# A Nanobody Against a Vagococcus DUF771 Protein

The target is a DUF771 domain-containing protein from Vagococcus, possibly a single domain of it.

Target sequence: MDLQKQFENLINESVDKRVADIEAKIVKPWVLMRDISGNLEKEARWITKHFCTTHFINLGLVKKIGGEWHFLNPEFLNYIHDVWWKEQK

Starting nanobody: QVQLVESGGGSVQAGGSLRLSCAASGNTDSILIMGWFRQGPGKEREGVASIRRYAGSTYYTDSVKGRFTISQDNAKNTIYLQMNSLKPEDTAMYFCAGLPRVSDSPLNPEIYDYWGRGTQVTVSS

Predicted structure:
Amino acid sequence: MDLQKQFENLINESVDKRVADIEAKIVKPWVLMRDISGNLEKEARWITKHFCTTHFINLGLVKKIGGEWHFLNPEFLNYIHDVWWKEQK
Amino acid sequence: QVQLVESGGGSVQAGGSLRLSCAASGNTDSILIMGWFRQGPGKEREGVASIRRYAGSTYYTDSVKGRFTISQDNAKNTIYLQMNSLKPEDTAMYFCAGLPRVSDSPLNPEIYDYWGRGTQVTVSS
Repeated sequence: MDLQKQFENLINESVDKRVADIEAKIVKPWVLMRDISGNLEKEARWITKHFCTTHFINLGLVKKIGGEWHFLNPEFLNYIHDVWWKEQK
Repeated sequence: QVQLVESGGGSVQAGGSLRLSCAASGNTDSILIMGWFRQGPGKEREGVASIRRYAGSTYYTDSVKGRFTISQDNAKNTIYLQMNSLKPEDTAMYFCAGLPRVSDSPLNPEIYDYWGRGTQVTVSS
């Protein structure tokens, strides 16, 4: 049995776990529909209807790149929480 | 629409400190970036500091880094500029400005839509 190989596998598993932890803490400047849909608990169609509008595009909170909607992080969700929700009845 | 009112200007000896305030009123929720600008005698208006209101990120021109601090109080719709270690070169009319969109050039005065009337800061040697 190769003890050096067993030791290398153990080290590699520890490194992979630490890298995943670091990546989870990195704040991305733009996020995609899946992240927004999960956070707001709304379907993509609903989010597109309400937030992929000329108003949000003109503010720079939403942008379409390569056929996919991109949402400015963290401003998009903070603006919705602080402003948009208060306007809904 | 949007009104911006500066306060806290005055005269101070070199090395002193001043704190400027800018109160925003009106339809302020769509102001994504706010900033401080200044215009000295015989000079063009220049960016000093700005802040992304819904992110908290800050930007400074090089000549004020380490001496000036921009901050905000969201509950009062107010931004501040703490100016420490003031120099005669800091003498200027200081203006508050608002930008109803995000931008990669947050210290460029030409892109800002809303402006206050300014407050004078005079630093004597």

Residues are numbered sequentially along each chain, not by an antibody scheme. All structures and binding changes here are computed, not measured in the laboratory.

The nanobody sits against a mostly helical surface. In CDR1, Asp29 rests on target Val83 near the like-charged Glu87, Ser30 hydrogen-bonds to target Tyr79, and Leu32 lies against target Leu59 and Leu61.

In CDR2, Arg52 forms a salt bridge with target Glu75, and Ala55 touches target Pro74 and Glu75. Tyr54 spreads across the target's Glu75, Asn78, Tyr79 and Val83, with a backbone hydrogen bond to Asn78.

In CDR3, Arg101 leans on target Leu59. Val102 makes a backbone-to-backbone hydrogen bond with that leucine and contacts the target's loop residues Gly60 and Leu72.

Each step edits the nanobody of the running best, initially this design, and is compared with it.

## Step 1. Positions 32, 54 and 102

Leu32 to Tyr, Tyr54 to Trp and Val102 to Met rank far lower. No reliable pose emerges, so the new contacts are unknown. Each edit enlarges a side chain already touching the target, which suggests crowding.

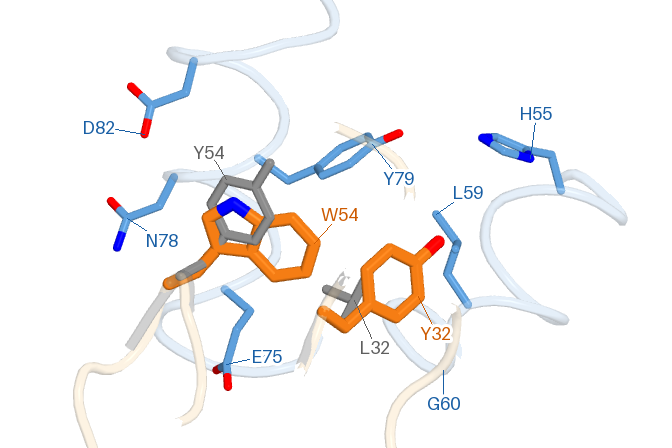
Tyr54 to Trp and Leu32 to Tyr, overlaid on the earlier pose near target Leu59 and Tyr79, with old side chains gray, new ones orange and target residues blue. These views use one predicted model apiece and draw its polar contacts as dashes; a bond that most other predictions lack is treated as absent in the text.

## Step 2. Positions 30, 32 and 52

With Ser30 to Thr, Leu32 to Tyr and Arg52 to Asn, predicted binding is greatly reduced and the pose is uncertain. Threonine keeps a hydroxyl, but short, neutral asparagine cannot reproduce the salt bridge to target Glu75. The tyrosine may also contribute.

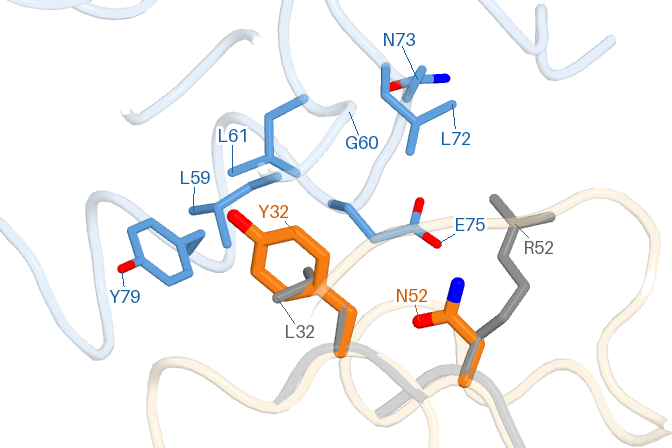
Leu32 to Tyr and Arg52 to Asn, overlaid on the earlier pose near target Leu59, Leu61 and Glu75.

## Step 3. Positions 29 and 30

Asp29 to Ser with Ser30 to Arg is predicted to be roughly neutral. Ser29 still touches target Val83, without placing a negative charge near Glu87. Arg30 keeps the hydrogen bond to target Tyr79, packs against it and His55, and forms a salt bridge with Glu87. Binder Leu32 also reaches Tyr79. These attractive contacts do not explain the flat result, and the starting design stays.

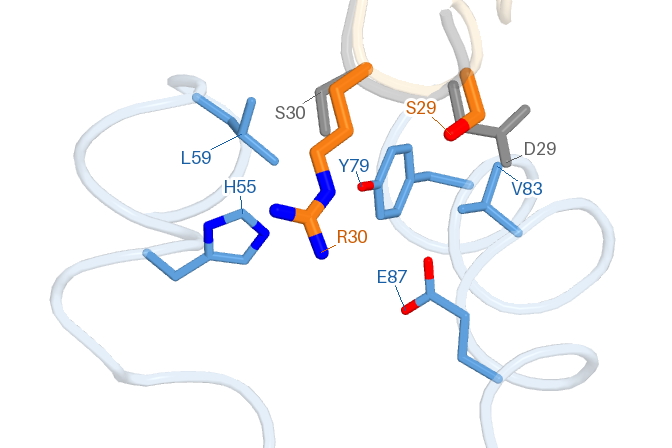
Ser30 to Arg and Asp29 to Ser beside target Tyr79, Val83 and Glu87.

## Step 4. Positions 29, 30 and 102

Asp29 to Ser, Ser30 to Gln and Val102 to Ile rank higher, and all three carry forward in the new running best. Ile102 retains valine's contacts and extends to target Glu75. Ser29 removes the like charge near target Glu87, while Gln30 gives up the hydrogen bond and only grazes the target's His55, Leu59 and Tyr79.

Binder Leu32 gains contact with target Tyr79, and binder Tyr54 loses its packing against target Asn78. Fuller packing and less repulsion may both help, but no edit is isolated.

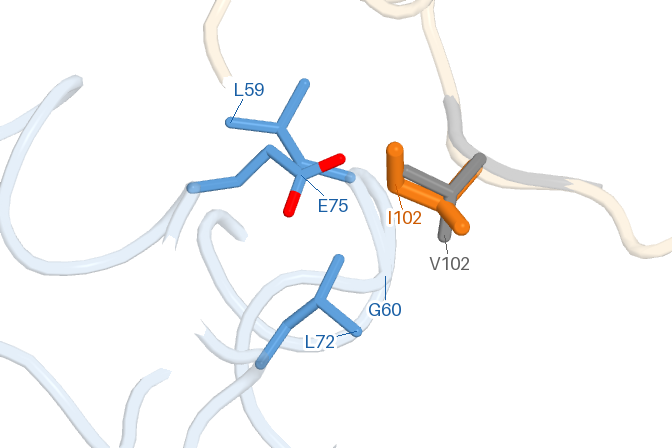
Val102 to Ile among target Leu59, Gly60, Leu72 and Glu75.

## Step 5. Positions 32, 54 and 102

The predicted effect of Leu32 to Phe, Tyr54 to Leu and Ile102 to Glu is strongly negative, with no dependable pose. Leucine lacks tyrosine's broad ring, and glutamate would bring a negative charge toward target Glu75. Either could matter, as could the bulkier Phe32.

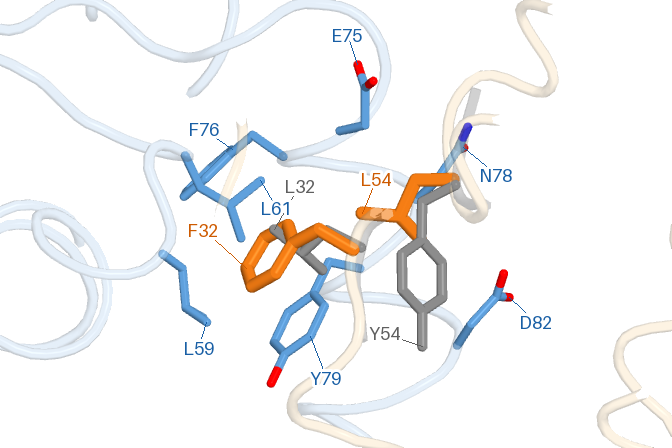
Tyr54 to Leu and Leu32 to Phe, overlaid on the earlier pose near target Leu59, Glu75 and Tyr79.

## Step 6. Positions 32 and 55

Leu32 to Ile and Ala55 to Met are predicted to diminish binding sharply, leaving the placement unresolved. Isoleucine branches nearer the backbone and may fit the target's leucines less well. Methionine may need more room than target Pro74 and Glu75 allow.

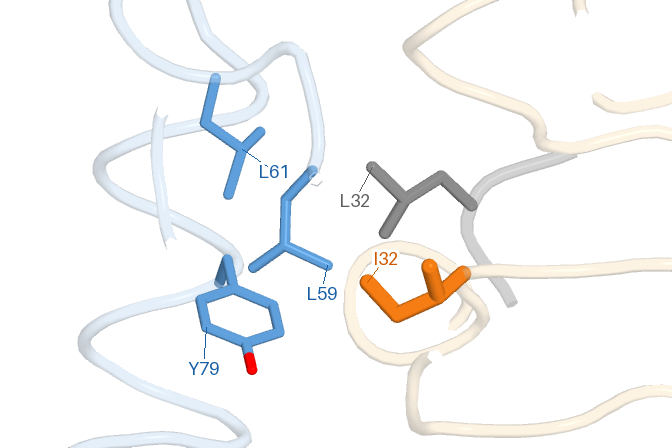
Leu32 to Ile beside target Leu59, Leu61 and Tyr79.

## Step 7. Positions 54, 55 and 101

Tyr54 to Gln, Ala55 to Tyr and Arg101 to Glu rank much lower and yield no trustworthy pose. They strip the ring from target Tyr79's side, put a ring where a methyl group fits, and reverse a charge beside target Leu59. Their effects cannot be separated.

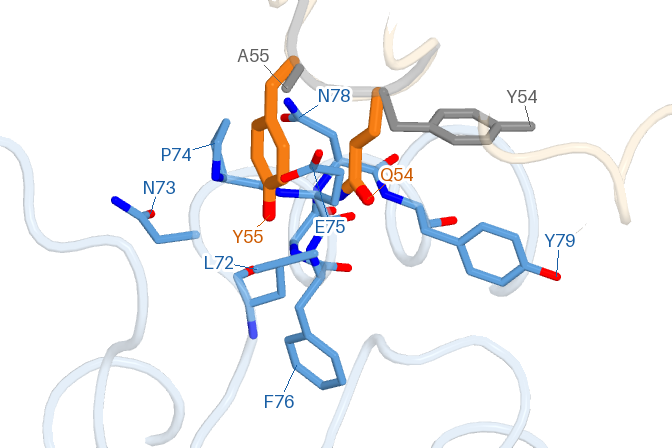
Tyr54 to Gln and Ala55 to Tyr, overlaid on the earlier pose near target Pro74, Glu75 and Asn78.

## Step 8. Positions 30, 52 and 102

Gln30 to Arg, Arg52 to Lys and Ile102 to Asp are predicted to be highly deleterious. No pose is clear. Lysine keeps the positive charge but lacks arginine's forked hydrogen-bonding tip, while aspartate replaces a nonpolar contact with a carboxylate. Both may suit target Glu75 poorly.

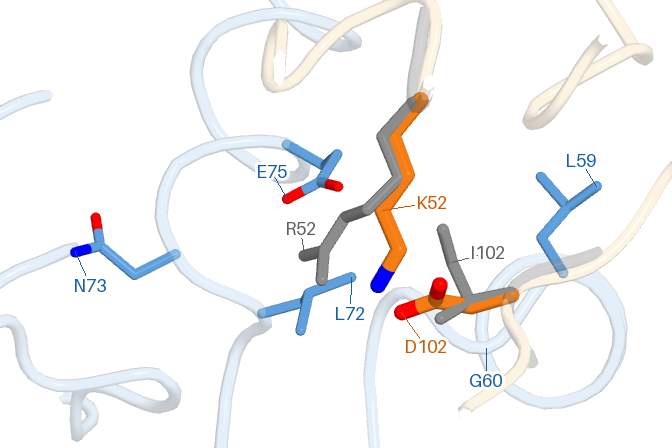
Ile102 to Asp and Arg52 to Lys, overlaid on the earlier pose near target Leu72 and Glu75.

## Step 9. Positions 54, 101 and 102

Predicted binding falls steeply with Tyr54 to Asp, Arg101 to Lys and Ile102 to Gly, and the complex cannot be placed reliably. Glycine has no side chain to cover target Leu72. Aspartate sheds the aromatic surface and may be repelled by target Glu75 and Asp82.

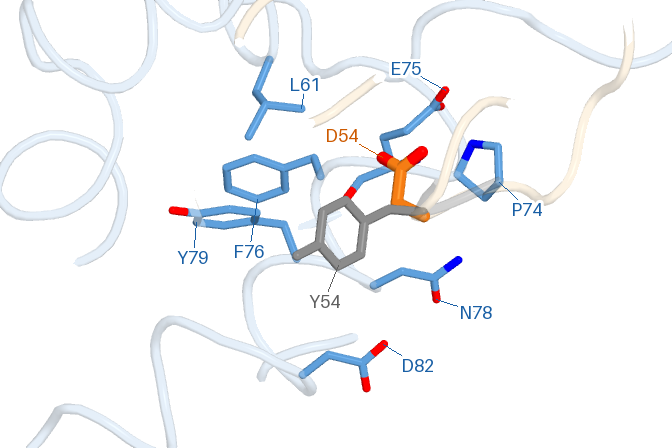
Tyr54 to Asp, overlaid on the earlier pose near target Glu75, Tyr79 and Asp82.

## Step 10. Positions 101 and 102

Arg101 to Asn with Ile102 to Met ranks far lower. Asn101 merely brushes target Asn58 and Leu59, where arginine packed against the leucine. Met102 keeps the backbone hydrogen bond and the contacts with target Gly60 and Leu72, but loses Glu75. Thinner packing across this pair plausibly contributes.

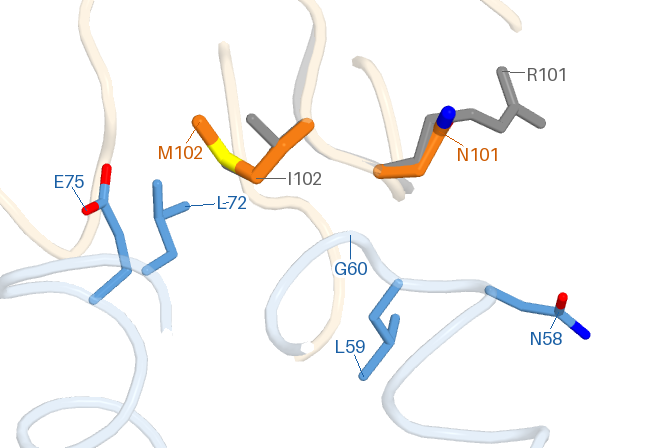
Ile102 to Met and Arg101 to Asn beside target Asn58, Leu59 and Leu72.

## Step 11. Positions 52, 54 and 102

Arg52 to Trp, Tyr54 to Val and Ile102 to Val have a large negative predicted effect, without a credible pose. Val102 is accommodated in the starting design, so suspicion falls mainly on losing the salt bridge to target Glu75 and the binder's ring at 54.

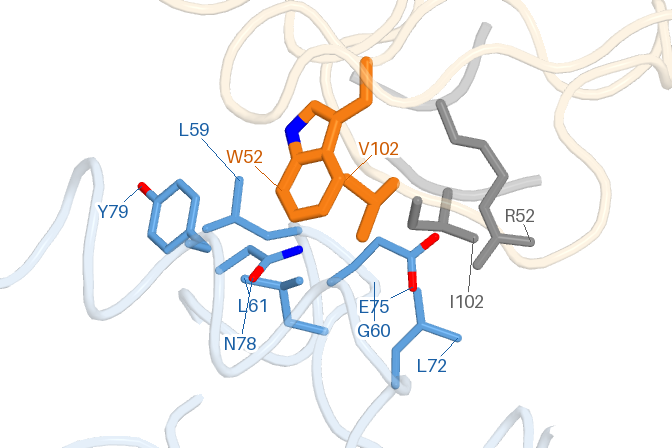
Ile102 to Val and Arg52 to Trp near target Leu72, Glu75 and Tyr79.

## Step 12. Positions 32 and 52

After Leu32 to Phe and Arg52 to Ile, predicted binding is much reduced and the pose is doubtful. Isoleucine offers target Glu75 no countercharge, and phenylalanine may be too wide for the space beside target Leu59 and Leu61.

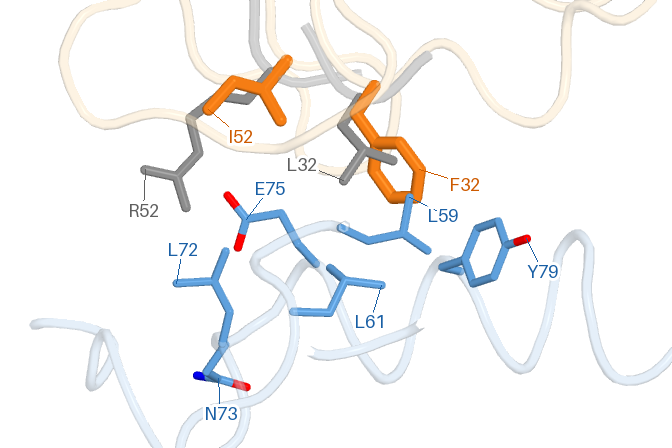
Leu32 to Phe and Arg52 to Ile near target Leu59, Leu61 and Glu75.

## Step 13. Positions 30, 55 and 101

Gln30 to Arg, Ala55 to Ser and Arg101 to Asp rank well below the running best, with no settled pose. Arg30 is tolerated in step 3, so the likelier causes are a hydroxyl against target Pro74 or a short acid against target Leu59.

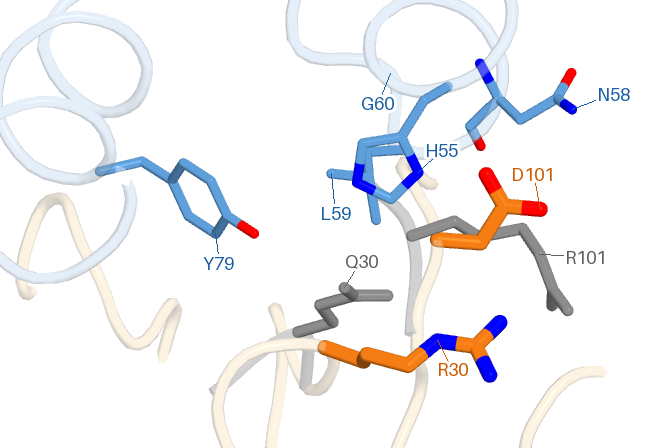
Gln30 to Arg and Arg101 to Asp, overlaid on the earlier pose near target His55, Leu59 and Tyr79.

## Step 14. Positions 32 and 100

Leu32 to Arg and Pro100 to Ser are predicted to be severely deleterious, and no convincing pose results. Arginine would carry a charge into the target's nonpolar leucine patch. Binder Pro100 hardly touches target Leu59, but replacing it could loosen CDR3.

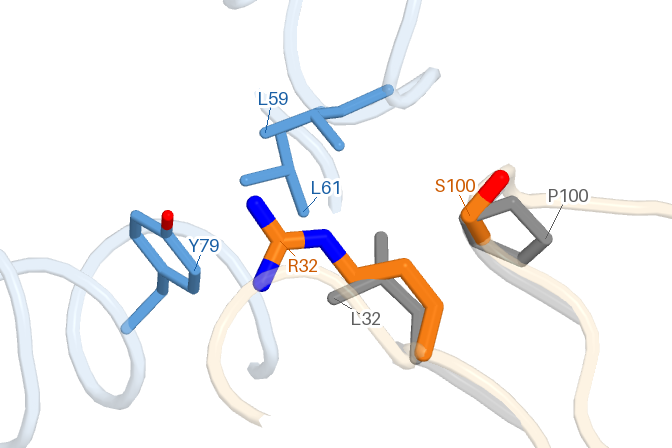
Leu32 to Arg and Pro100 to Ser, overlaid on the earlier pose near target Leu59, Leu61 and Tyr79.

## Step 15. Positions 30 and 52

Gln30 to Leu and Arg52 to Asp greatly diminish predicted binding, leaving the pose undetermined. Gln30 has little contact to lose. The more probable cause is an acid facing target Glu75 in place of the salt bridge.

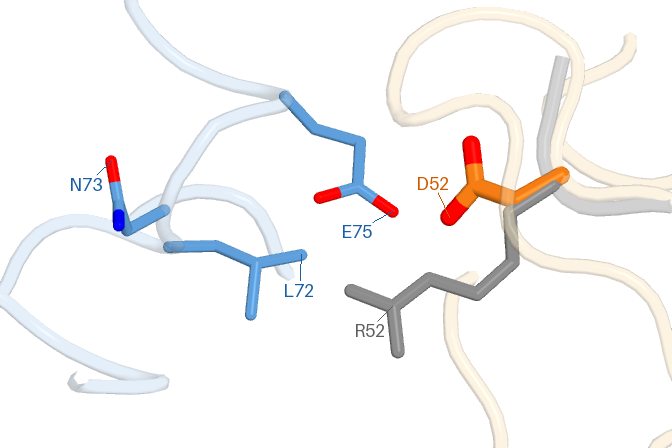
Arg52 to Asp, overlaid on the earlier pose near target Leu72, Asn73 and Glu75.

## Step 16. Positions 29 and 30

Ser29 to Gly with Gln30 to Asn is predicted to boost binding, and both edits enter the running best. Asn30, shorter than glutamine, restores a hydrogen bond to target Tyr79. Gly29 only skims target Tyr79 and Val83, while binder Tyr54 regains its packing against target Asn78. Glycine's flexibility may help the loop position the amide, though the pair shares the credit.

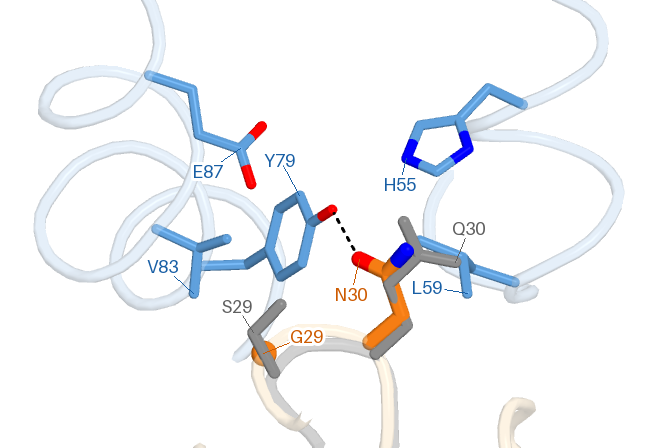
Gln30 to Asn and Ser29 to Gly beside target Tyr79 and Val83.

## Step 17. Positions 29 and 102

Gly29 to Asn and Ile102 to Leu rank much lower. Asn29 rests on target Val83, and binder Asn30 reaches target Leu59. Leu102, however, keeps only target Leu72, losing Glu75 and the backbone hydrogen bond to Leu59. Binder Leu32 also leaves target Leu61, and binder Arg101 leaves Leu59. Leucine's different branching may shift CDR3, although Asn29 could contribute.

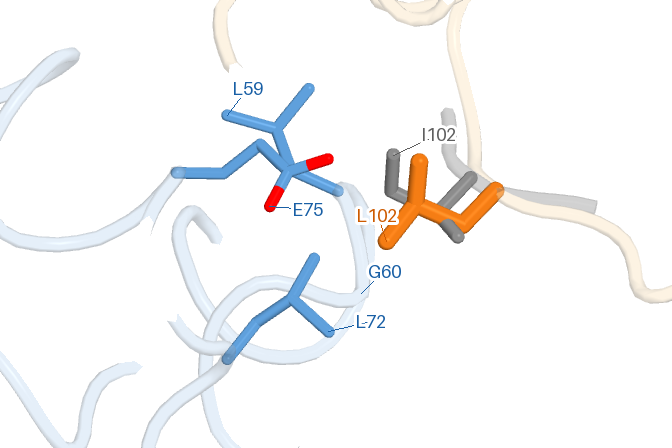
Ile102 to Leu among target Leu59, Gly60, Leu72 and Glu75.

## Step 18. Positions 30 and 53

With Asn30 to Arg and Arg53 to Gly, predicted binding is essentially unchanged, and the running best stays. Binder position 53 has no steady target contact either way. Arg30 keeps the hydrogen bond to target Tyr79, touches Val83 and forms a salt bridge with Glu87.

Binder Tyr54 gains a hydrogen bond to target Asp82 but loses its Tyr79 packing and backbone bond to Asn78, while binder Leu32 leaves target Leu59. Gains and losses appear to cancel.

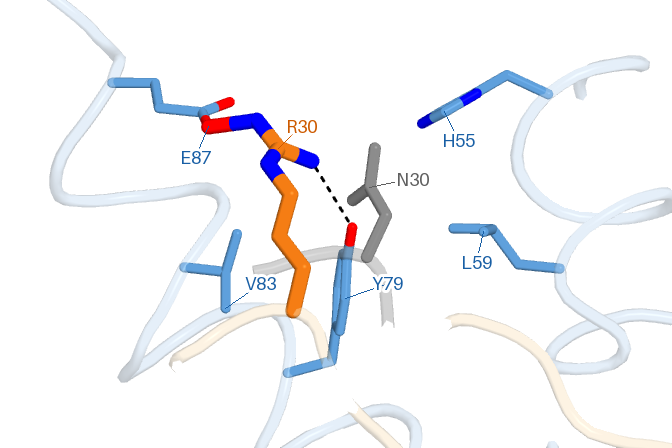
Asn30 to Arg beside target Tyr79, Val83 and Glu87.

## The resulting design

The overall best comes from step 16 and differs from the start by Asp29 to Gly, Ser30 to Asn and Val102 to Ile. It ranks higher than the start, with moderate confidence in its predicted interface.

Final nanobody: QVQLVESGGGSVQAGGSLRLSCAASGNTGNILIMGWFRQGPGKEREGVASIRRYAGSTYYTDSVKGRFTISQDNAKNTIYLQMNSLKPEDTAMYFCAGLPRISDSPLNPEIYDYWGRGTQVTVSS

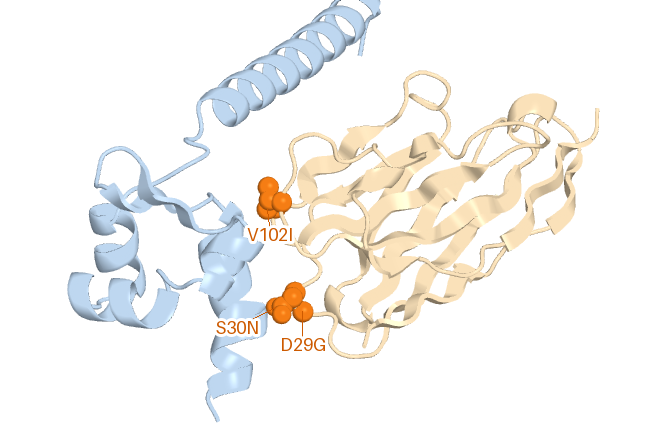
The whole final complex, with the target pale blue, the binder pale orange and side chains that differ from the start as orange spheres.

## What the target wants

The predictions favor a binder that covers the target's Leu59, Leu61 and Leu72 while engaging the helix from Pro74 to Val83. On the binder, that means Leu32 on the leucine patch, Arg52 paired with target Glu75, Tyr54 along the helix, small Ala55 beside target Pro74 and long Arg101 against target Leu59. Every variant altering these positions ranks far lower, though always with several edits, so the individual preferences are inferences.

At binder position 102, the predictions favor a beta-branched nonpolar side chain, with isoleucine in the best design, and an intact backbone bond to target Leu59. Positions 29 and 30 are more permissive, and do best with glycine followed by an asparagine that hydrogen-bonds to target Tyr79.

The predictions argue against extra bulk at binder positions 32 and 55, losing the charge at 52 or the tyrosine at 54, and placing acids near target Glu75. An added salt bridge to target Glu87 brings no clear predicted gain in these designs.